Nanobody substitutions against an XRE family regulator

The target is an XRE family transcriptional regulator from Paenibacillus, possibly a single domain of the full protein.

Target sequence: MDLHPGEIMKLCRIRKKLSQEKLAIDINEIYLAQLTYQMQISRIEAGIEEPNEQLKSAIERALGRLIWTQNNKEA

The site spans helices and neighbouring loops, with a mix of charged, polar and hydrophobic side chains. The binder is a nanobody of 120 residues that begins without a reliable predicted placement on the target.

Starting binder sequence: DVQLVESGGGLVQAGGSLGLSCAASGTSISFGPTGWYRQAPGKQREMVATSLIGGRILYADSAKGRFTISRDNAKNTVYLQMNSLKPEDTAVYYCNYRVKSSSGEVLEYWGQGTQVTVSS

Backbone model:
């Protein structure tokens, strides 16, 4: 059973002991911009919101793990 | 006219160590986040380590406990010390720098990359 990307993101975040707010802060510091906020992280993890490509990349950079491109079964 | 030039890559046996350098010119790396990324053949580029403004450091799960990022402001250089290397660490390693310009625009720079190959 494959996990939804939001579920994978949540597991990665929890393993790093980060709150959703702290993850948003880390993303914004990496990008020097208000790229996201806590509630947007929450909606993405719940599968309610699909992040745009910039935010996907930002989340992956902050967590140090590929999430949306991790399943390169067929590139 | 910002340039980032990586060096220090090479061939190393599993379990070994290797130090990478990224020399910056045209700006001071103290004004923004600086980091290391890597890309293995057929895979997407991924973050390895990032040094944020104010000294906080982020590591990928795969690097934590083995890799150390550091800066030398006098040499305008960022380093990545890699210990306990594994074949899975084989990749081209890239230096990255982001900075906010005087006009408020966020600029991003990448180096050319340096190859790291870890043999079993």
């Amino acid at each position: 059973m494959d996990l939804h990307p939001g579920e994978i993101m949540k597991l990665c975040r929890i393993r790093k002991k980060l709150s959703q707010e702290k993850l948003a802060i880390d993303i914004n510091e990496i990008y020097l911009a208000q790229l996201t906020y806590q509630m947007q992280i929450s909606r993405i993890e719940a599968g309610i919101e699909e992040p745009n490509e910039q935010l996907k990349s930002a989340i992956e950079r902050a967590l140090g793990r590929l999430i949306w491109t991790q399943n390169n079964k067929e590139a | 006219d910002v340039q980032l030039v990586e060096s220090g890559g090479g061939l190393v046996q599993a379990g070994g160590s290797l130090g990478l350098s990224c020399a910056a010119s045209g700006t001071s790396i103290s004004f923004g986040p600086t980091g290391w990324y890597r890309q293995a053949p057929g895979k997407q580029r991924e973050m390895v380590a990032t040094s944020l403004i104010g000294g906080r450091i982020l590591y990928a799960d795969s690097a934590k406990g083995r890799f150390t990022i550091s800066r030398d402001n006098a040499k305008n250089t960022v380093y990545l010390q890699m210990n306990s290397l594994k074949p899975e660490d084989t990749a081209v390693y890239y230096c990255n720098y982001r900075v906010k310009s005087s006009s408020g625009e966020v600029l991003e720079y990448w180096g050319q990359g340096t190859q790291v190959t870890v043999s079993s």

Every structure and every effect on binding described here comes from computational prediction, not measurement. Residues are numbered sequentially along each chain rather than by an antibody scheme. Each step makes a substitution in the binder and is compared with the best design so far.

Step 1. Q: What does Arg56Ser do in CDR2? A: It ranks worse, and the starting design stays. Neither version has a reliable placement on the target, so contacts cannot explain the difference.

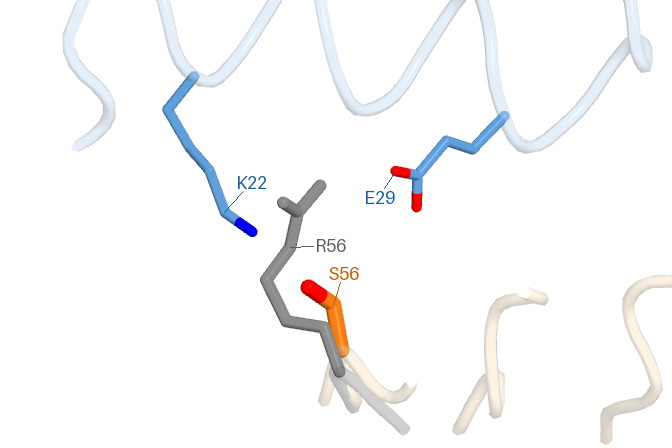
Arg56Ser near target Lys22 and Glu29, with the old binder laid onto the new pose, the old side chain gray, the new one orange and target residues blue. Dashes in these pictures mark polar contacts in a single prediction; a bond that most other predictions lack is treated as absent in the text.

Step 2. Q: How does Arg98Ile fare in CDR3? A: It gives a predicted gain and is carried forward. The binder now has a defined pose, with Ile98 against target Ile30, Tyr31 and Leu32. A branched hydrocarbon probably suits this hydrophobic patch better than arginine, whose charge is costly to bury.

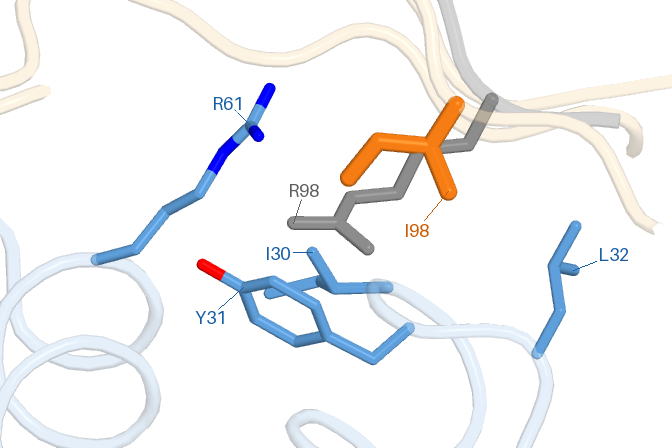
Arg98Ile with target Ile30, Tyr31, Leu32 and Arg61.

Step 3. Q: What follows from Pro33Leu in CDR1? A: A large predicted loss, so proline stays. Pro33 rests against target Ile30 and Leu32, whereas the leucine variant cannot be placed with confidence. Leucine is hydrophobic too, but may reach too far for the space available.

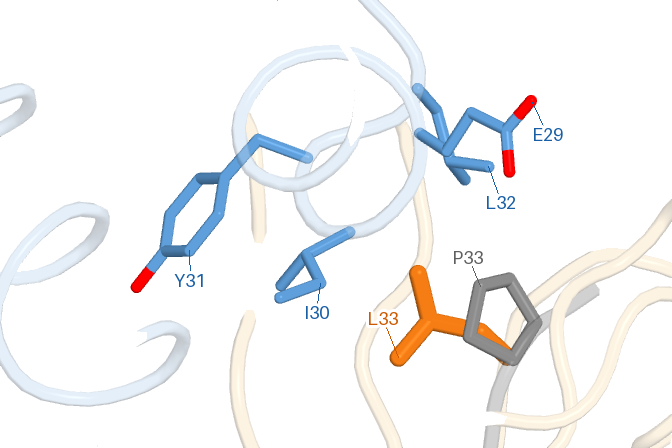
Pro33Leu with target Glu29, Ile30, Tyr31 and Leu32.

Step 4. Q: How does Leu52Tyr in CDR2 compare? A: It ranks far lower and is dropped. Leu52 lies against target Ile30, and with tyrosine the pose becomes uncertain. A broad, rigid ring may fit poorly where an aliphatic chain sits.

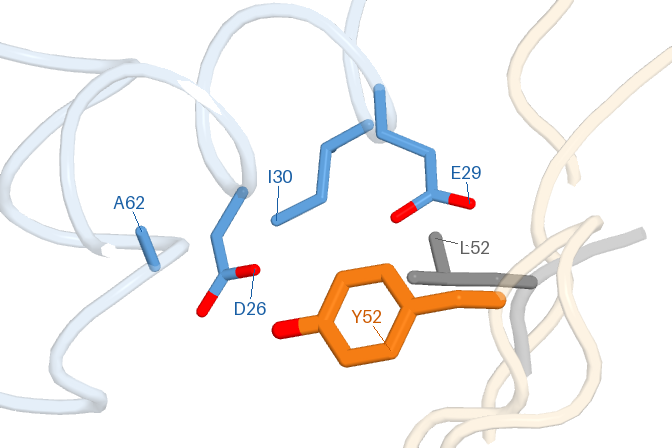
Leu52Tyr with target Asp26, Glu29, Ile30 and Ala62.

Step 5. Q: What is the effect of Arg56Gly in CDR2? A: The design ranks far worse, and arginine is retained. In the best design so far, Arg56 forms salt bridges with target Asp26 and Glu29, despite lying near the positive Lys22. Glycine leaves no dependable pose, plausibly because it removes this charge pairing and loosens the loop.

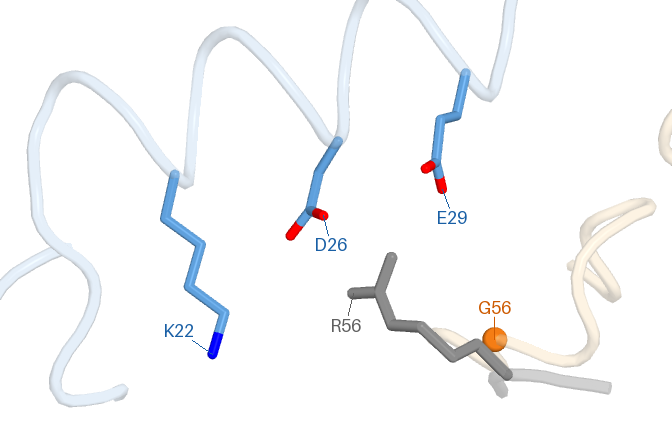
Arg56Gly with target Lys22, Asp26 and Glu29.

Step 6. Q: What happens with Asn96Ser at the base of CDR3? A: It brings a large predicted loss and is set aside. Asn96 makes a hydrogen bond to target Arg61, while the serine variant has no settled placement. Serine can also accept hydrogen bonds, but may hold this one less well.

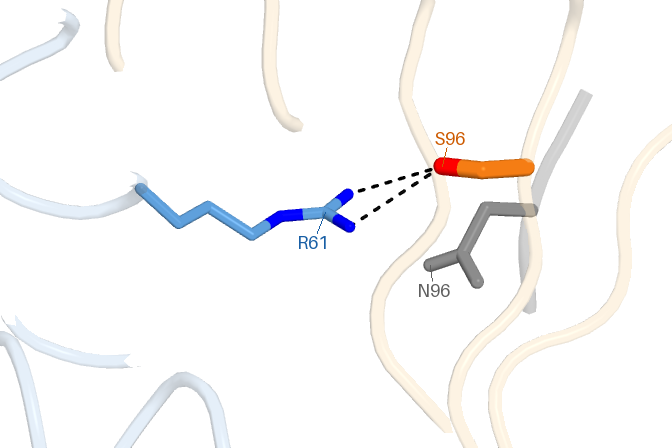
Asn96Ser with target Arg61.

Step 7. Q: Where does Arg56Ile in CDR2 rank? A: Far lower, leaving the best design so far unchanged. Isoleucine cannot reproduce the salt bridges to target Asp26 and Glu29, and no reliable pose emerges. The exchange that helps at binder position 98 seems ill suited to these charged neighbours.

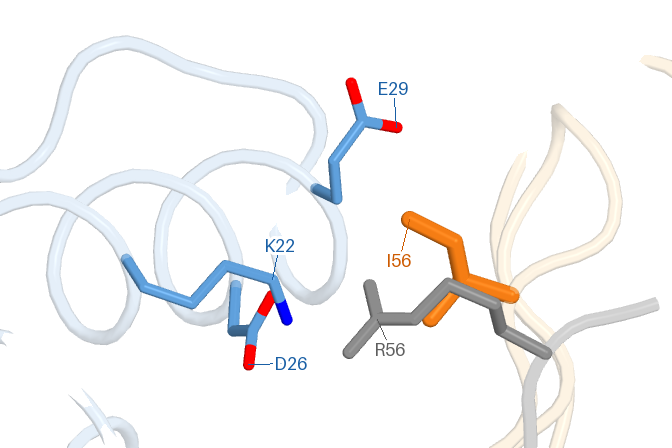
Arg56Ile with target Lys22, Asp26 and Glu29.

Step 8. Q: What does Asn96Asp do in CDR3? A: It ranks higher and is kept alongside Ile98. The hydrogen bond to target Arg61 becomes a salt bridge, and binder Glu108 also pairs with that arginine. Aspartate keeps nearly the shape of asparagine while adding a complementary charge, which may account for the predicted gain.

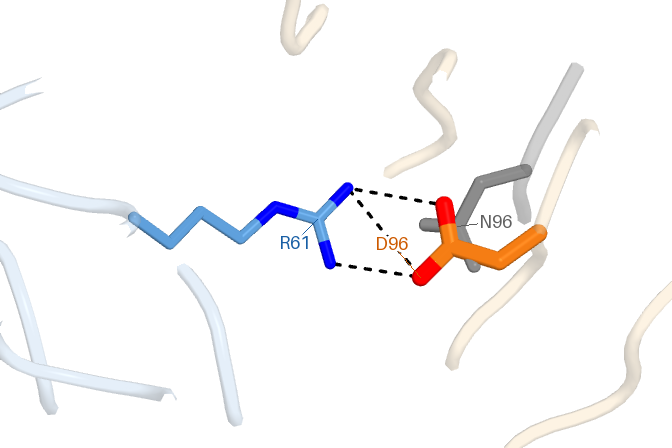
Asn96Asp with target Arg61.

Step 9. Q: How does Pro33Tyr fare in CDR1? A: It ranks far worse and is discarded. Proline's snug contact with target Ile30 and Leu32 gives way to an uncertain pose. Together with the leucine result, this suggests little room for a large side chain.

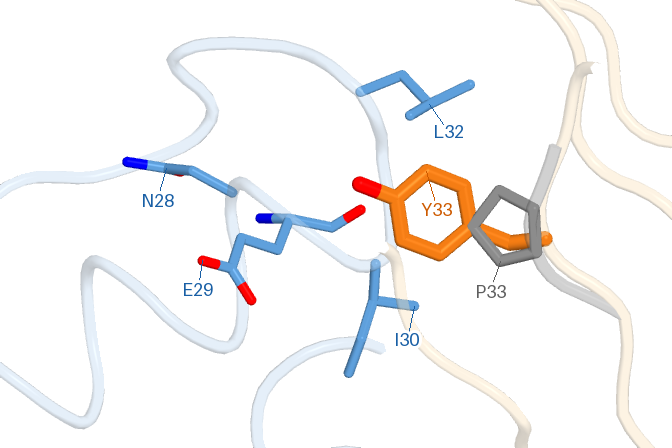
Pro33Tyr, with the variant laid onto the earlier design's pose, beside target Asn28, Glu29, Ile30 and Leu32.

Step 10. Q: What comes of Leu52Phe in CDR2? A: The result is a large predicted loss, so leucine stays. Leu52 contacts target Ile30, but the phenylalanine variant has no trustworthy placement. Since phenylalanine lacks tyrosine's hydroxyl, the ring itself is the likelier problem.

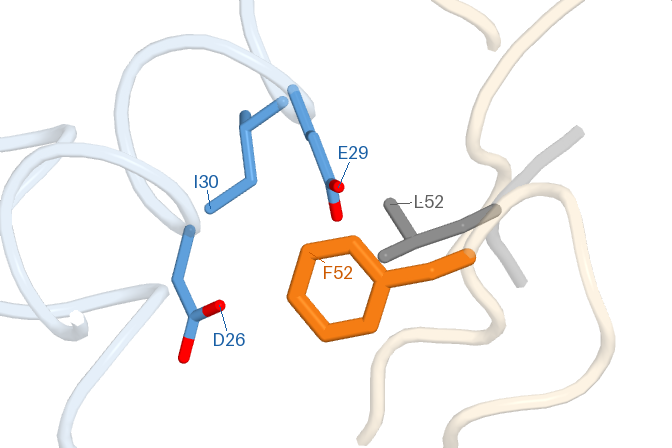
Leu52Phe with target Asp26, Glu29 and Ile30.

Step 11. Q: How does Pro33Ser in CDR1 compare? A: It ranks about level, and proline is retained. Ser33 gives up the contact with target Leu32, but still touches Ile30 and forms a hydrogen bond to its backbone. Small size appears to matter more here than hydrophobicity or proline's rigidity.

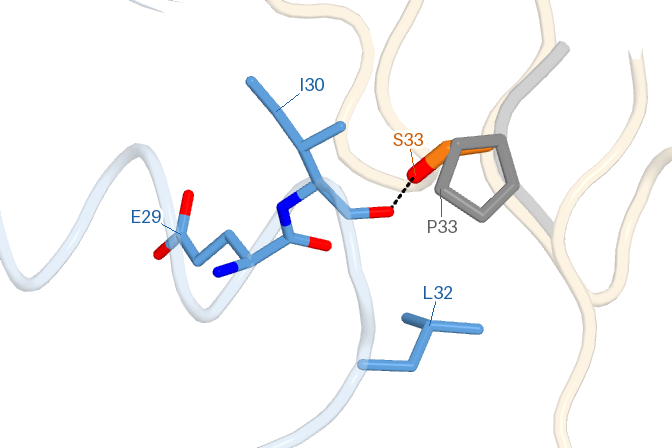
Pro33Ser with target Glu29, Ile30 and Leu32.

Step 12. Q: What is the effect of Arg56Val in CDR2? A: It ranks lower and is not kept. The salt bridges to target Asp26 and Glu29 disappear, and Val56 finds no lasting partner on the target. Relief from the nearby positive charge of target Lys22 apparently does not compensate.

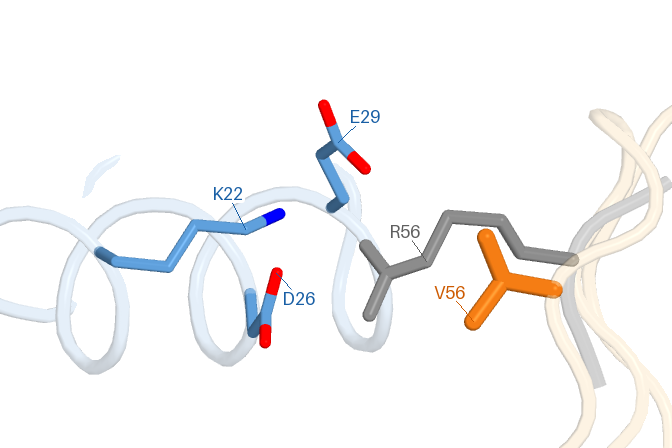
Arg56Val with target Lys22, Asp26 and Glu29.

Step 13. Q: What happens with Leu52Met in CDR2? A: A predicted gain, and Met52 joins Ile98 and Asp96. Methionine keeps the contact with target Ile30 and extends to Glu29, perhaps because its unbranched, flexible chain can follow the surface. Elsewhere, binder Gln44 gains contact with target Gln70, including a hydrogen bond to its backbone, while binder Arg56 loses its salt bridge to Glu29. The benefit may therefore be partly indirect.

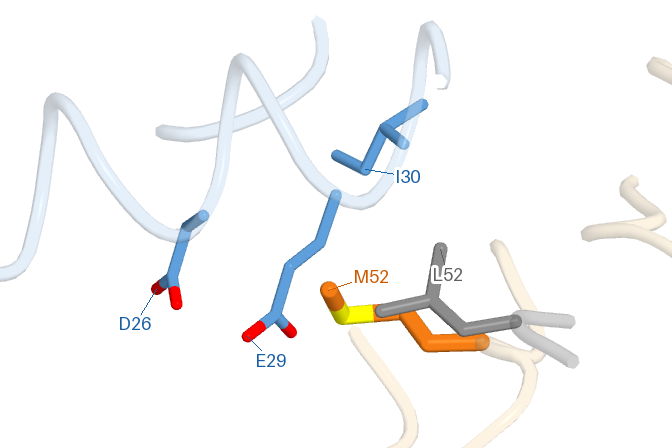
Leu52Met with target Asp26, Glu29 and Ile30.

Step 14. Q: How does Arg56Ser fare in the current CDR2? A: It ranks worse, so arginine remains. Arg56 now pairs with target Asp26 alone, and serine makes no consistent target contact in its place. Binder Gln44 also loses its hydrogen bond to the target's Gln70 backbone. Being polar seems insufficient without arginine's reach and charge.

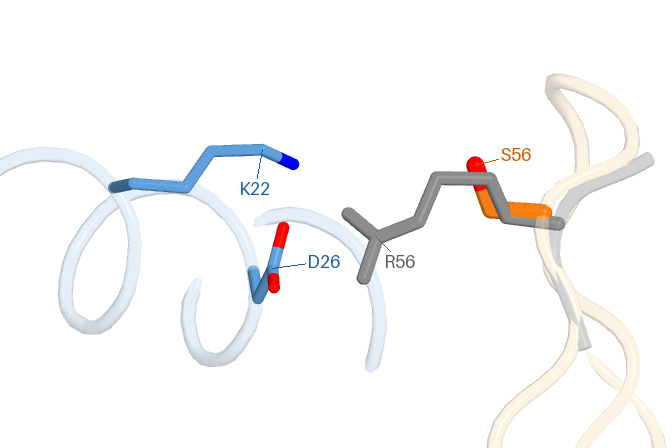
Arg56Ser with target Lys22 and Asp26.

Step 15. Q: What does Thr50Arg do in CDR2? A: It causes a large predicted loss and is dropped. Thr50 sits against target Arg61 and forms a hydrogen bond with it, whereas the variant lacks a reliable pose. A long, positive side chain could both crowd and repel that arginine.

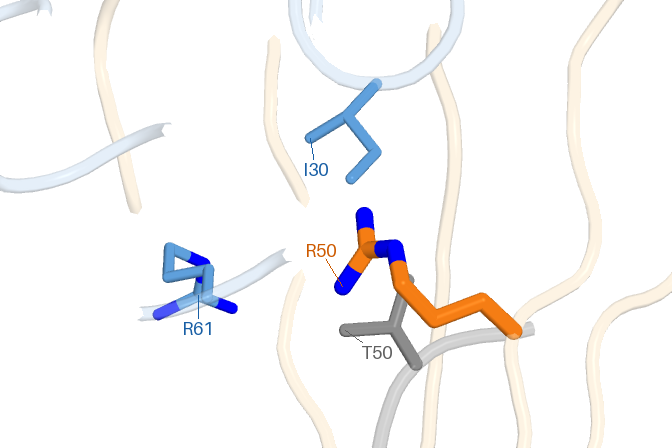
Thr50Arg with target Ile30 and Arg61.

Step 16. Q: Where does Asp96Thr in CDR3 rank? A: About the same, and aspartate stays. Threonine makes a hydrogen bond to target Arg61 in place of the salt bridge, and binder Glu108 loses its own salt bridge to that residue. A negative charge thus seems optional here. The contacts do not explain why threonine is tolerated when the similar serine fares so poorly in an earlier design.

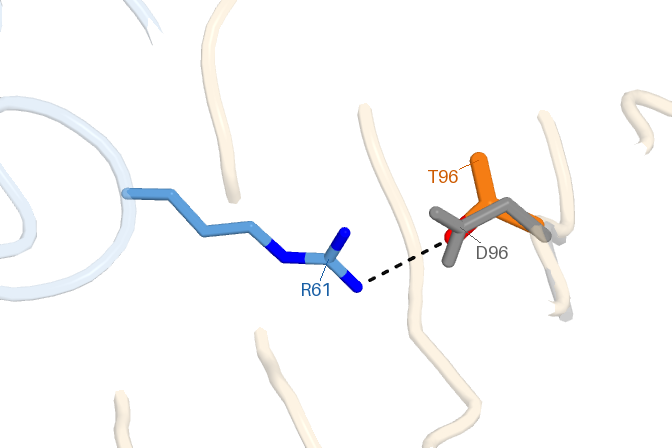
Asp96Thr with target Arg61.

Step 17. Q: What follows from Thr50Asn in CDR2? A: The design ranks far lower, and threonine is retained. Its close contact and hydrogen bond with target Arg61 give way to an uncertain placement. Asparagine is neutral and polar, so repulsion cannot explain both losses at this position, and threonine's compact, branched shape probably matters.

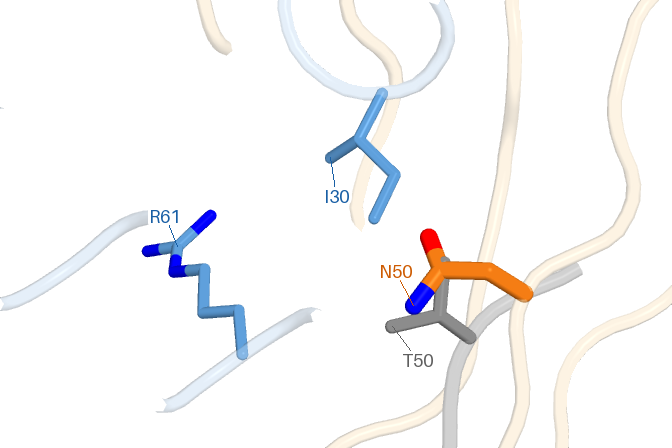
Thr50Asn with target Ile30 and Arg61.

Step 18. Q: How does Val106Pro in CDR3 compare? A: It ranks better and is carried forward. Val106 rests on target Leu32, while Pro106 only grazes Tyr31, Leu32 and Ala33, and binder Lys100 loses a hydrogen bond to the Leu32 backbone. These contacts do not account for the predicted gain. Proline may instead steady the loop by restricting its backbone.

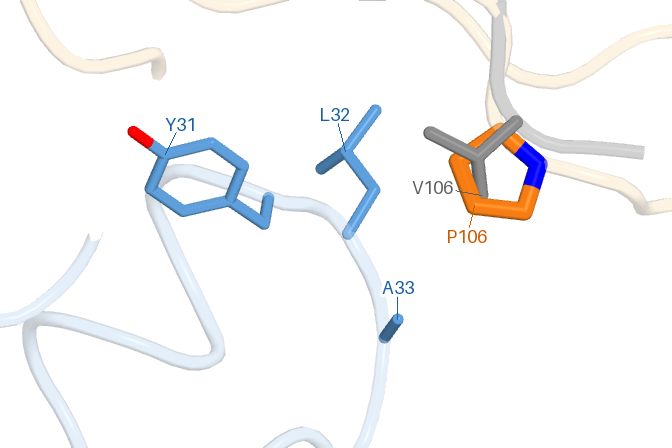
Val106Pro with target Tyr31, Leu32 and Ala33.

Step 19. Q: What is the effect of Met52Phe in CDR2? A: A large predicted loss, so methionine stays. Phenylalanine touches the same target residues, Glu29 and Ile30, but binder Leu58 shifts from target Ile30 to Ala62. The ring may disturb the surrounding fit, in keeping with the other aromatic substitutions at this position.

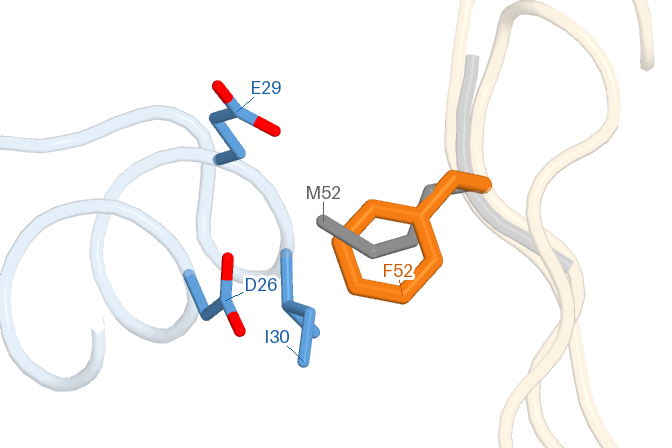
Met52Phe with target Asp26, Glu29 and Ile30.

The best design overall is the one from step 18, carrying Leu52Met + Asn96Asp + Arg98Ile + Val106Pro. It ranks far higher than the start and has a confidently predicted interface.

Final binder sequence: DVQLVESGGGLVQAGGSLGLSCAASGTSISFGPTGWYRQAPGKQREMVATSMIGGRILYADSAKGRFTISRDNAKNTVYLQMNSLKPEDTAVYYCDYIVKSSSGEPLEYWGQGTQVTVSS

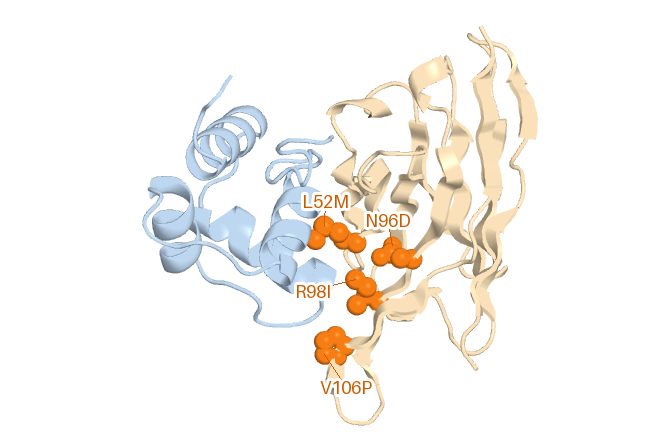
The whole final complex, with the target pale blue, the binder pale orange and the side chains that differ from the start shown as orange spheres.

For this target, the predictions favor well-fitted aliphatic side chains over the patch of Ile30, Tyr31 and Leu32. The binder covers it with Ile98, Met52 and Pro33, supported by Leu58 and Lys100. Position 33 accepts compact proline or serine, and position 52 does best with flexible methionine. Proline is favored at 106, possibly for its effect on loop shape.

Target Arg61 is the polar centre of the modelled interface. The predictions favor threonine at binder position 50 and aspartate or threonine at 96, with Glu108 adding a salt bridge when Asp96 is present. Near target Asp26, they favor the long, positive Arg56 over every replacement tried.

The binder's framework also takes part, although no step tests these residues. Tyr37 and Met47 lie against target Arg61, Glu46 touches target Leu66, and Gln44 contacts target Leu66 and Thr69 and the backbone of Trp68 and Gln70. Binder Asp61 pairs with target Arg15 and Lys16 and makes a backbone hydrogen bond with Gly64.

On the binder, the predictions argue against large side chains at 33, aromatic rings at 52, arginine or asparagine at 50, serine at 96, arginine at 98, and giving up the arginine at 56.